A lone arginine stands out among the acidic, polar and hydrophobic side chains of this mostly helical site on an actinomycete RNA polymerase sigma-70 factor (Sigma-E family). The binder is a 113-residue nanobody, numbered sequentially rather than by an antibody scheme.

Target: MDAAEERRFREFVSARSPALMRLAFLLTGGDQHAAEDLLQTALTRTVTRWRTVGAPEAYVRQVMYRQQVSWWRRHREAAVPEPPDRAAADGTDGVELRLVMRRALAKLTAKQRAVLVLRYYEDLPEAEVAGILGCSVGTVRSTAHRSLARLRQLAPELREPYMIFGEAKR

Starting nanobody: QVQLQESGGGLVQPGGSLRLSCAASGTTFSRFLMGWYRQAPGKERELVASILTDRFISYAESVEGRFTISRDNVKNTLYLQMNSLKPEDTAMYYCRDVLYNSWGQGTQVTVSS

In silico complex, binder last:
């Protein structure tokens, strides 16, 4: 990697890491350490292929999806420990709503969370999500429906998909 | 959140050396893209050196061959070894964690003519 390529990679990371970190945070269910590891892995792979990737942000996102799918496949049969008990959020302003969203997403299964994030945060079509997750379109559709229903139970403030991710998408 | 604290600045004669340190606390995440920046009076803040991994290191042209960036992931500390200092290196030096867009408070380096 020459100096100009390194500078462009650094500029890309500086400009896009806030959005990519939010995606990693959502994919990992609010586990900040896991989110940092996920993004760092994806960026490290991107830098080694910098000359050949035409759309580096899309490539980073795809690496993160594949890594997270690989992780949950290894752990999908394990009993998920009940999330730590946390005080319910009292407010619904922007900061309070983000906390409620994080807590609710953490209580979903990894598959439920992946489907919601990919469908409604990343706005990927059902067929693409099915390809990423290695399941049928019908499974994506039914999982999304059940996951939204569960999320509404956990956090009534998040009734609609756009309310879950609308502010964070930018 | 990552909190950054610079140290090691001071007054030095031309040709001298200093070693800056940047300690990271809070979330332990200084293993990725970090950098040193400097701002002289009346000038814009500029990149001096950056490190992505031990294999991907970059320097500003004005300091290449004189400055060395490194880090110790066990101590969560970023370093800048500055050799052959010149009066034009006089500035406030800041460390930055690019992932979190976090900055330290800065440490003053003054190279007296």
């Amino acid at each position: 990697m020459d100096a100009a390529e390194e500078r462009r990679f650094r500029e890309f990371v500086s400009a896009r890491s806030p959005a990519l970190m939010r995606l990693a945070f959502l994919l990992t269910g609010g586990d900040q350490h896991a989110a940092e590891d996920l993004l760092q892995t994806a960026l490290t792979r991107t830098v080694t292929r910098w000359r050949t990737v035409g759309a580096p942000e899309a490539y980073v996102r795809q690496v993160m999806y594949r890594q997270q799918v690989s992780w949950w496949r290894r752990h999908r049969e394990a009993a998920v420990p009940e999330p730590p008990d946390r005080a319910a959020a009292d407010g619904t302003d922007g900061v309070e709503l983000r906390l409620v969203m994080r807590r609710a997403l953490a209580k979903l299964t990894a598959k439920q969370r992946a489907v919601l994030v990919l469908r409604y945060y990343e706005d990927l079509p059902e067929a693409e999500v099915a390809g990423i997750l290695g399941c049928s379109v019908g499974t994506v559709r039914s999982t999304a429906h059940r996951s939204l229903a569960r999320l509404r139970q956990l956090a009534p403030e998040l009734r609609e998909p756009y309310m879950i991710f609308g502010e964070a998408k930018r | 959140q990552v909190q950054l604290q610079e140290s090691g600045g001071g007054l030095v004669q031309p040709g001298g050396s200093l070693r800056l340190s940047c300690a990271a606390s809070g979330t332990t995440f200084s293993r990725f893209l970090m950098g040193w920046y400097r701002q002289a009076p009346g000038k814009e803040r500029e990149l001096v050196a950056s490190i992505l991994t031990d294999r991907f290191i970059s320097y500003a042209e004005s300091v290449e061959g004189r400055f060395t960036i490194s880090r110790d992931n066990v101590k969560n500390t970023l370093y800048l070894q500055m050799n052959s200092l010149k009066p034009e290196d006089t500035a406030m030096y800041y460390c930055r964690d690019v992932l979190y867009n976090s900055w330290g408070q800065g440490t003053q380096v003054t190279v007296s003519s």

All structures and binding changes here are computed predictions, not measurements. At the start, the binder's CDR1 puts Phe32 against target Gln40 and Leu43, its CDR2 covers target Glu6, Phe9 and Val47, and its CDR3 reaches target Ser14, Ser17 and Glu36. Each design is made from the current lead and compared with it.

## Design 1: F29N/L33W/L52N

F29N/L33W/L52N is predicted to bind worse than the starting nanobody. Originally, binder Phe29 grazes target Glu36, Leu33 rests on target Arg10 and Val13, and Leu52 covers target Phe9 and Val47. The variant cannot be placed reliably. Crowding by tryptophan or lost hydrophobic contact could be responsible, but the replacements are not separated.

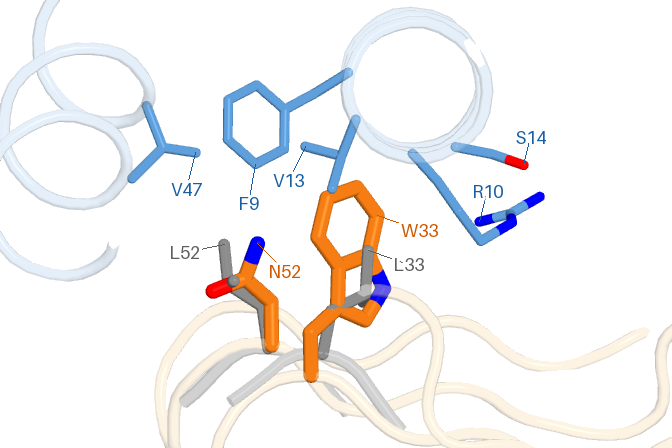
L33W and L52N on the earlier pose near target Phe9, Arg10, Val13 and Val47, with old side chains gray, new ones orange and target residues blue. Dashes in these pictures mark polar contacts in a single prediction; the text follows the consensus of the predictions, so the two can differ.

## Design 2: R31L/L99F/N101D

R31L/L99F/N101D ranks lower than the start. Binder Arg31 forms a salt bridge with target Asp37, which leucine cannot keep. Binder Leu99 lies against target Met21 and Leu39, while Asn101 has no consistent partner. With no dependable pose for the variant, no single replacement can be blamed.

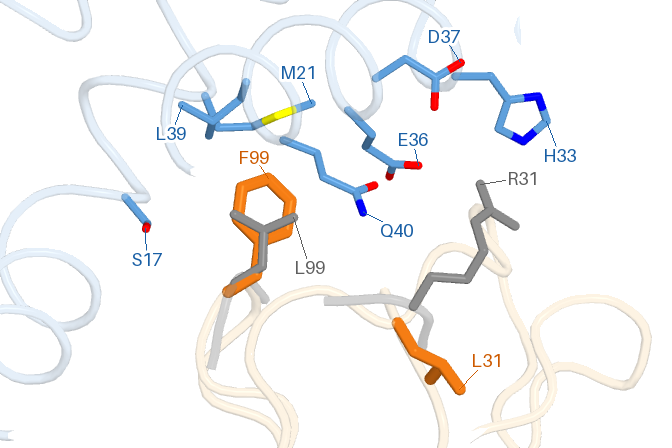
L99F and R31L with target Ser17, Met21, Asp37 and Leu39.

## Design 3: M34D

M34D brings a large predicted gain and becomes the current lead. Binder Met34 has no stable target contact, and Asp34 only brushes target Arg10. Elsewhere, the backbones of binder Thr27 and Phe29 gain hydrogen bonds to target His33 and Gln40, and binder Val98 meets Arg10. Binder Leu33 leaves target Arg10 and Val13, and Tyr100 loses its bond to target Gln32.

A negative charge near the arginine may help the loops settle, although so light a contact does not fully explain the gain.

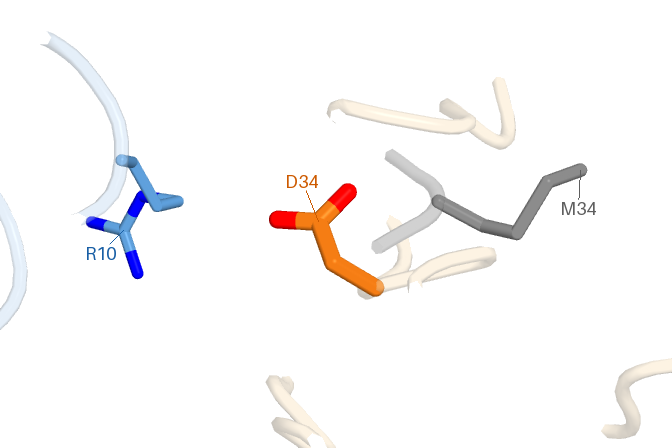
M34D beside target Arg10.

## Design 4: V98S

V98S is predicted to be harmful. Binder Val98 sits against target Arg10 and Val13, whereas serine only skims target Ser14. Binder Leu52 picks up Arg10, but both new CDR1 backbone bonds disappear, as does the bond from binder Ser50 to target Glu6. In this background, serine apparently offers little in exchange for valine's packing.

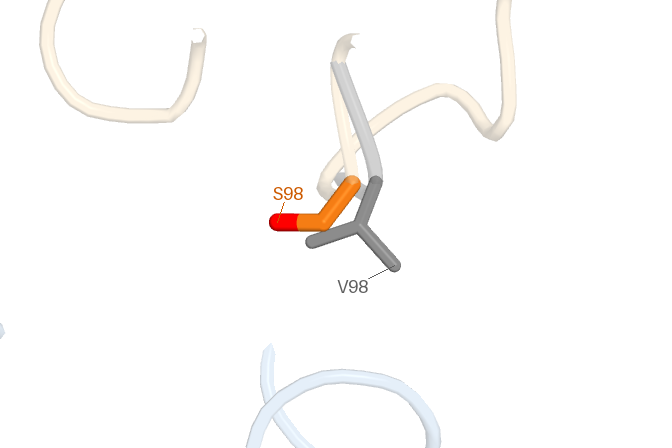
V98S, with the old binder laid onto the new pose.

## Design 5: L99F

On its own, L99F ranks far lower. In the current lead, binder Leu99 nestles among target Val13, Leu39 and Gln40, with its backbone bonded to target Ser17. Phenylalanine instead lies against target Ser17, Pro18 and Met21, and the nanobody shifts, losing the CDR1 bonds to target His33 and Gln40. The rigid ring probably does not fit the space leucine fills.

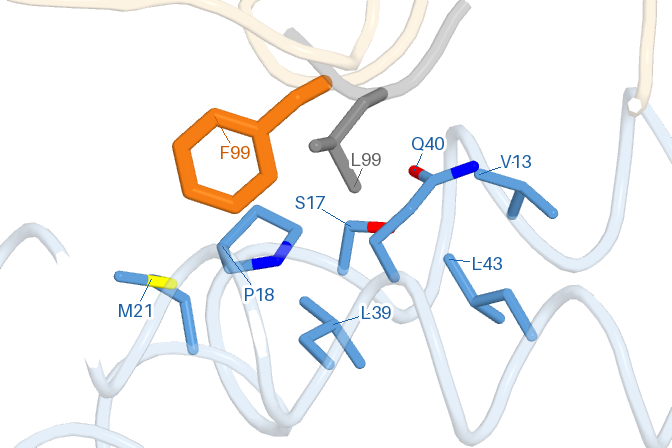
L99F among target Val13, Ser17, Pro18, Met21, Leu39 and Gln40.

## Design 6: L52W

L52W is predicted to bind much worse. Binder Leu52 touches target Phe9, and tryptophan extends this to target Val13, Leu43 and Val47. However, binder Phe32 loses Phe9, Thr28 loses target Glu36, and Phe29 loses its bond to target Gln40. The indole seems to compete with CDR1 for space, so one residue's extra contact comes at its neighbors' expense.

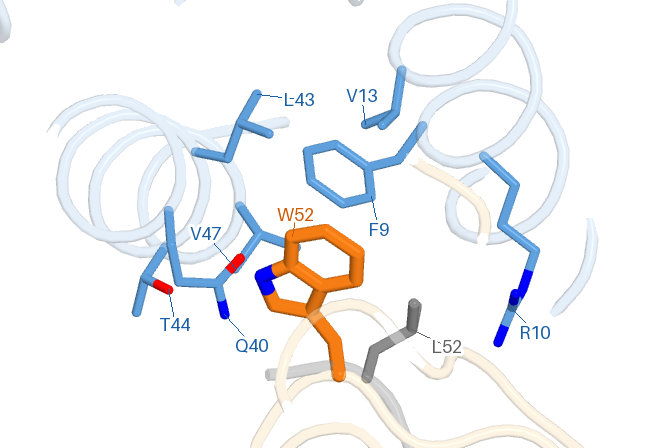
L52W with target Phe9, Val13, Leu43 and Val47.

## Design 7: F32N

F32N gives a large predicted loss. Binder Phe32 presses against target Phe9, Gln40 and Leu43, and with asparagine no convincing pose emerges. A small polar amide is presumably a poor cover for this largely hydrophobic patch.

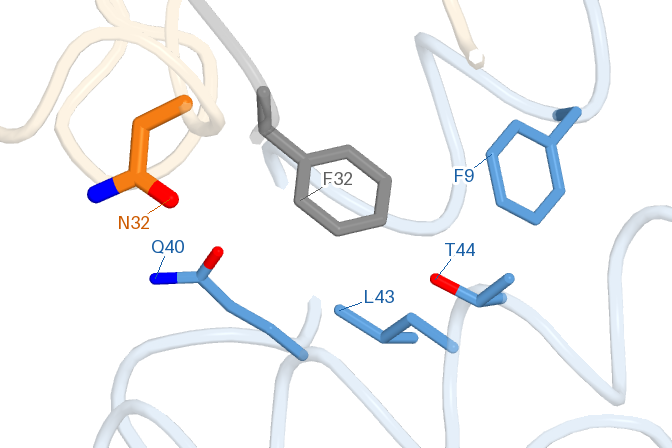
F32N on the earlier pose, with target Phe9, Gln40 and Leu43.

## Design 8: N101E

With N101E, the nanobody ranks far lower. Binder Asn101 makes only glancing contact with target Ser14, and the glutamate variant has no reliable placement. Added length or charge might matter, but the contacts do not explain a loss this large.

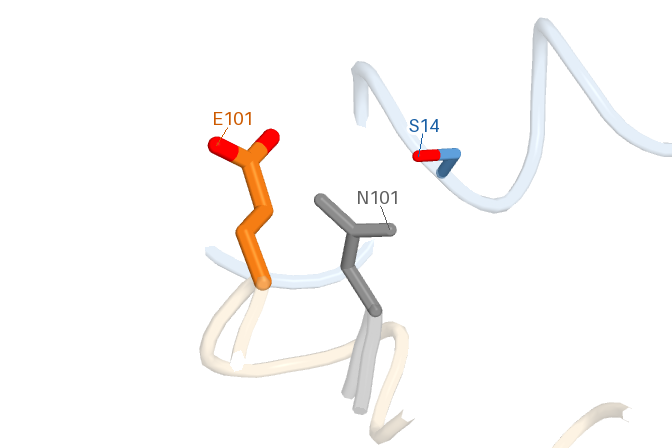
N101E beside target Ser14.

## Design 9: L99N

L99N is predicted to be very harmful. Asparagine is close in size to binder Leu99, yet the model finds no secure pose for it. Taken with L99F, this suggests that the space by target Val13 and Leu39 needs both hydrophobic character and a suitable shape.

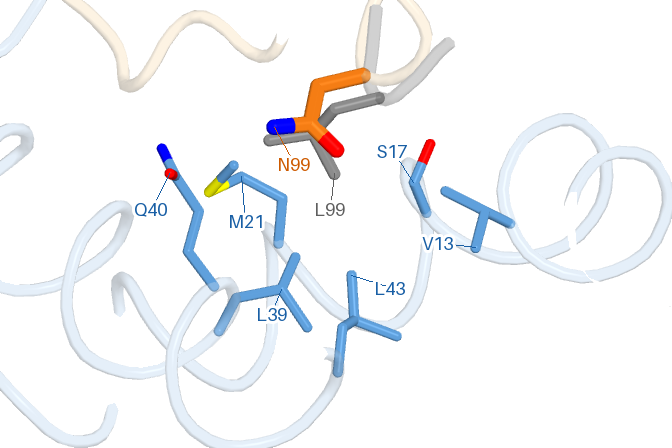
L99N on the earlier pose, with target Val13, Ser17, Leu39 and Gln40.

## Design 10: T27V/F32A/N101D

T27V/F32A/N101D is predicted to bind far worse, and its pose is uncertain. Binder Thr27 bonds to target His33 through its backbone, which valine could in principle preserve. Alanine removes the ring facing target Phe9 and Leu43, while aspartate adds charge near target Ser14. Designs 7 and 8 make both suspect, without isolating either.

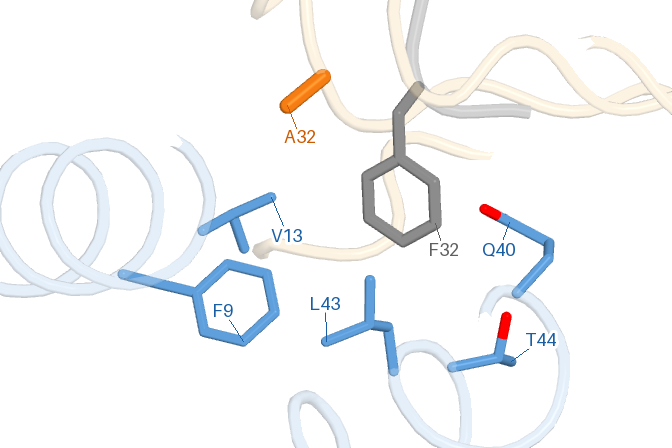
F32A with target Phe9, Val13, Gln40 and Leu43.

## Design 11: D34E

D34E produces a large predicted loss. Glutamate keeps the charge that binder Asp34 holds near target Arg10 and adds just one methylene, yet no trustworthy pose results. Charge alone therefore seems insufficient to explain M34D, and aspartate's shorter reach or its effect on the loop may count too.

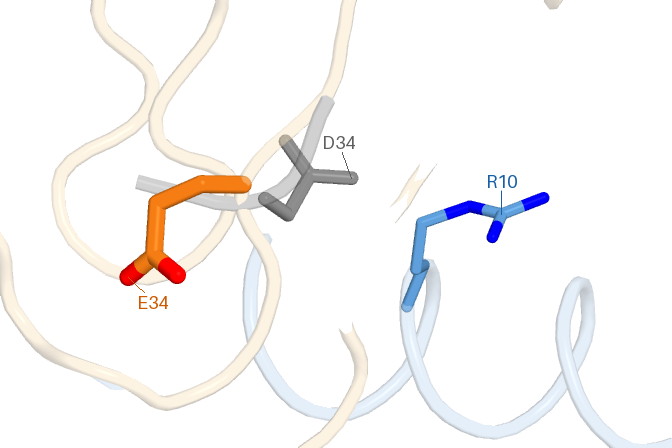
D34E on the earlier pose, beside target Arg10.

## Design 12: Y100S

Y100S ranks far below the current lead. Binder Tyr100 leans on target Met21 and Glu36 and hydrogen-bonds to the latter, while serine keeps no lasting contact. The nanobody shifts, bringing its Phe29 and Phe32 against Glu36 and breaking the CDR1 bonds to target His33 and Gln40. Serine retains a hydroxyl but probably lacks the reach to use it.

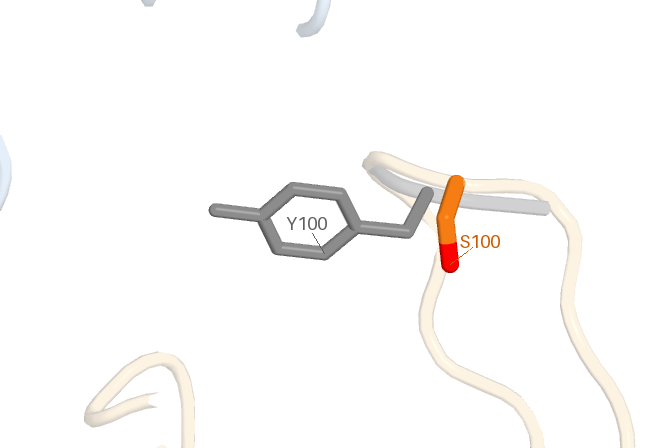
Y100S, with the old binder laid onto the new pose.

## Design 13: T28R/S58N/V98S

T28R/S58N/V98S is predicted to bind better, and all three replacements join M34D in the current lead. Binder residue 28 trades contact with target Glu36 for target His33. Binder Asn58 keeps serine's hydrogen bond to target Glu6 and also touches target Ala3. Binder Ser98 now rests on target Arg10 and makes a backbone hydrogen bond to target Ser14. Binder Thr27 loses its bond to His33, and Tyr100 its packing against Glu36.

V98S alone is a predicted loss, so its companions may either outweigh it or change how it sits. The gain belongs to the combination.

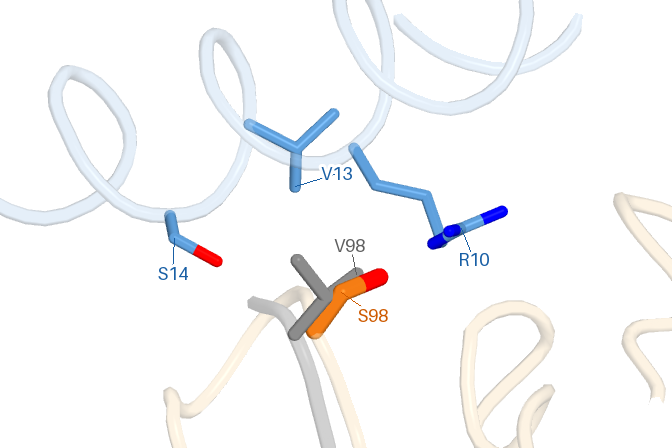
V98S with target Arg10, Val13 and Ser14.

## Design 14: R28H

R28H ranks far lower than the new lead. Both side chains contact target His33, so the local picture explains little. The binder's CDR3 gains contacts with target Ser14, Met21 and Gln32, but binder Phe29 loses its bond to target Gln40, and Leu52 and Thr53 leave target Glu6 and Val47, respectively. Histidine may alter how the loops are seated.

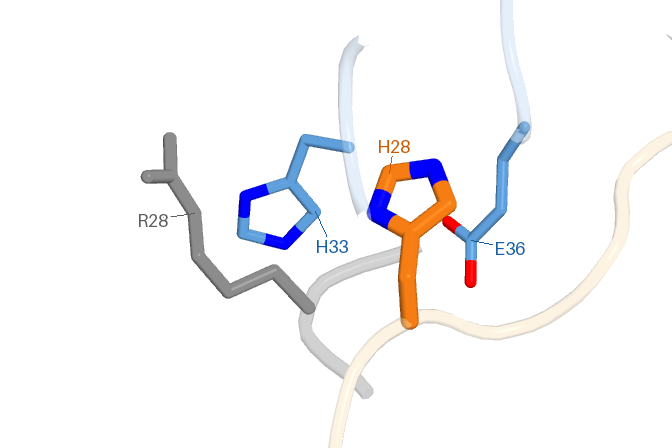
R28H near target His33 and Glu36, with the old binder laid onto the new pose.

## Design 15: N58D/S98E/N101L

N58D/S98E/N101L is a large predicted loss, with no well-defined pose. Binder Asp58 would put a negative charge beside target Glu6, Glu98 would need room by target Arg10, and Leu101 would remove an amide next to target Ser14. Repulsion at Glu6 is plausible, but any of the three could contribute.

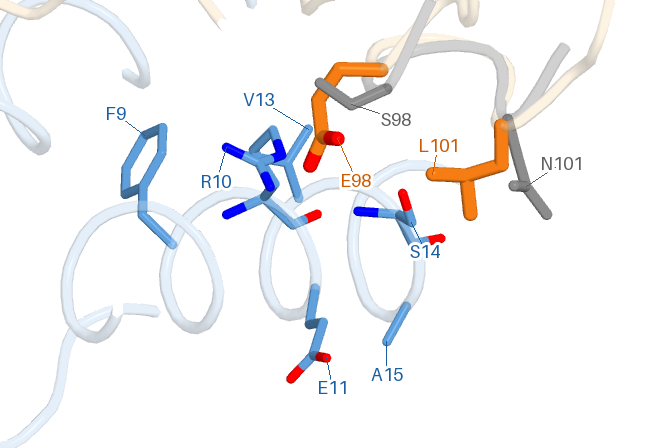
S98E and N101L on the earlier pose, with target Arg10, Glu11, Val13 and Ser14.

## Design 16: L99G

L99G is predicted to bind much worse. Glycine removes the binder side chain lodged among target Val13, Leu39 and Gln40, and the variant cannot be positioned with confidence. An unfilled space and a floppier CDR3 are both likely costs.

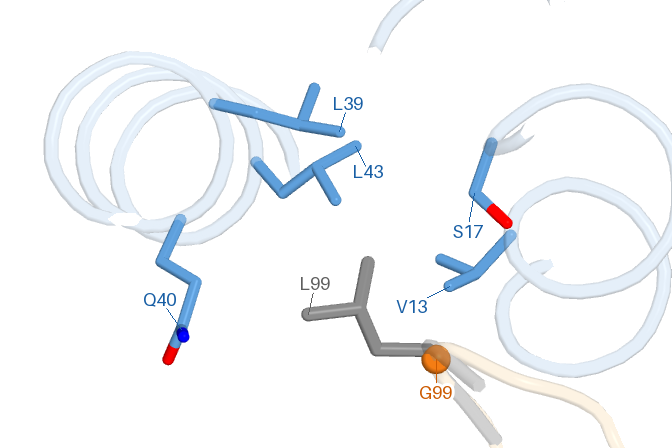
L99G on the earlier pose, with target Val13, Ser17, Leu39 and Gln40.

## What the predictions favor

The best overall is design 13, carrying T28R/M34D/S58N/V98S. It is predicted to bind far better than the start, with moderate confidence in its modelled interface.

Final nanobody: QVQLQESGGGLVQPGGSLRLSCAASGTRFSRFLDGWYRQAPGKERELVASILTDRFINYAESVEGRFTISRDNVKNTLYLQMNSLKPEDTAMYYCRDSLYNSWGQGTQVTVSS

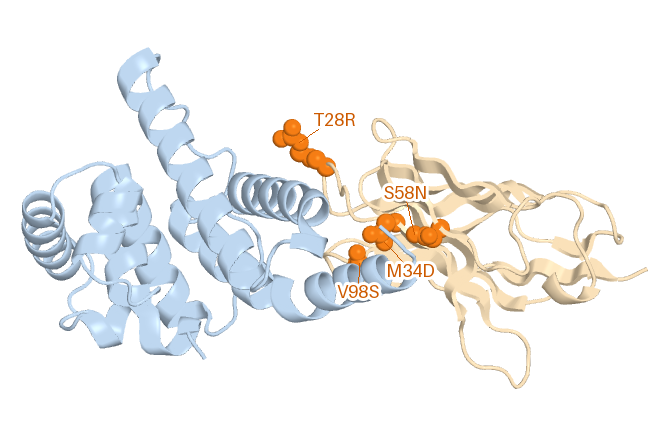
The final complex, with the target pale blue, the binder pale orange and side chains that differ from the start as orange spheres.

The predictions favor a hydrophobic center on the binder: aromatic Phe32 against target Phe9 and Leu43, Leu99 against target Val13 and Leu39, and a leucine-sized residue at 52 by target Phe9 and Val47. Around it, they favor hydrogen bonds from binder Ser50 and Asn58 to target Glu6, from Arg96 and Ser98 to target Ser14, and from Tyr100 to target Glu36. The bond from binder Phe29's backbone to target Gln40 is present in both improved leads and lost in several lower-ranked designs.

Aspartate at binder position 34, near target Arg10, is the only single replacement with a predicted gain, while Arg28, Asn58 and Ser98 are supported as a set. On the binder, the predictions argue against larger rings at 52 and 99, small or polar side chains at 32 and 99, serine at 100, histidine at 28, and glutamate at 34 or 101.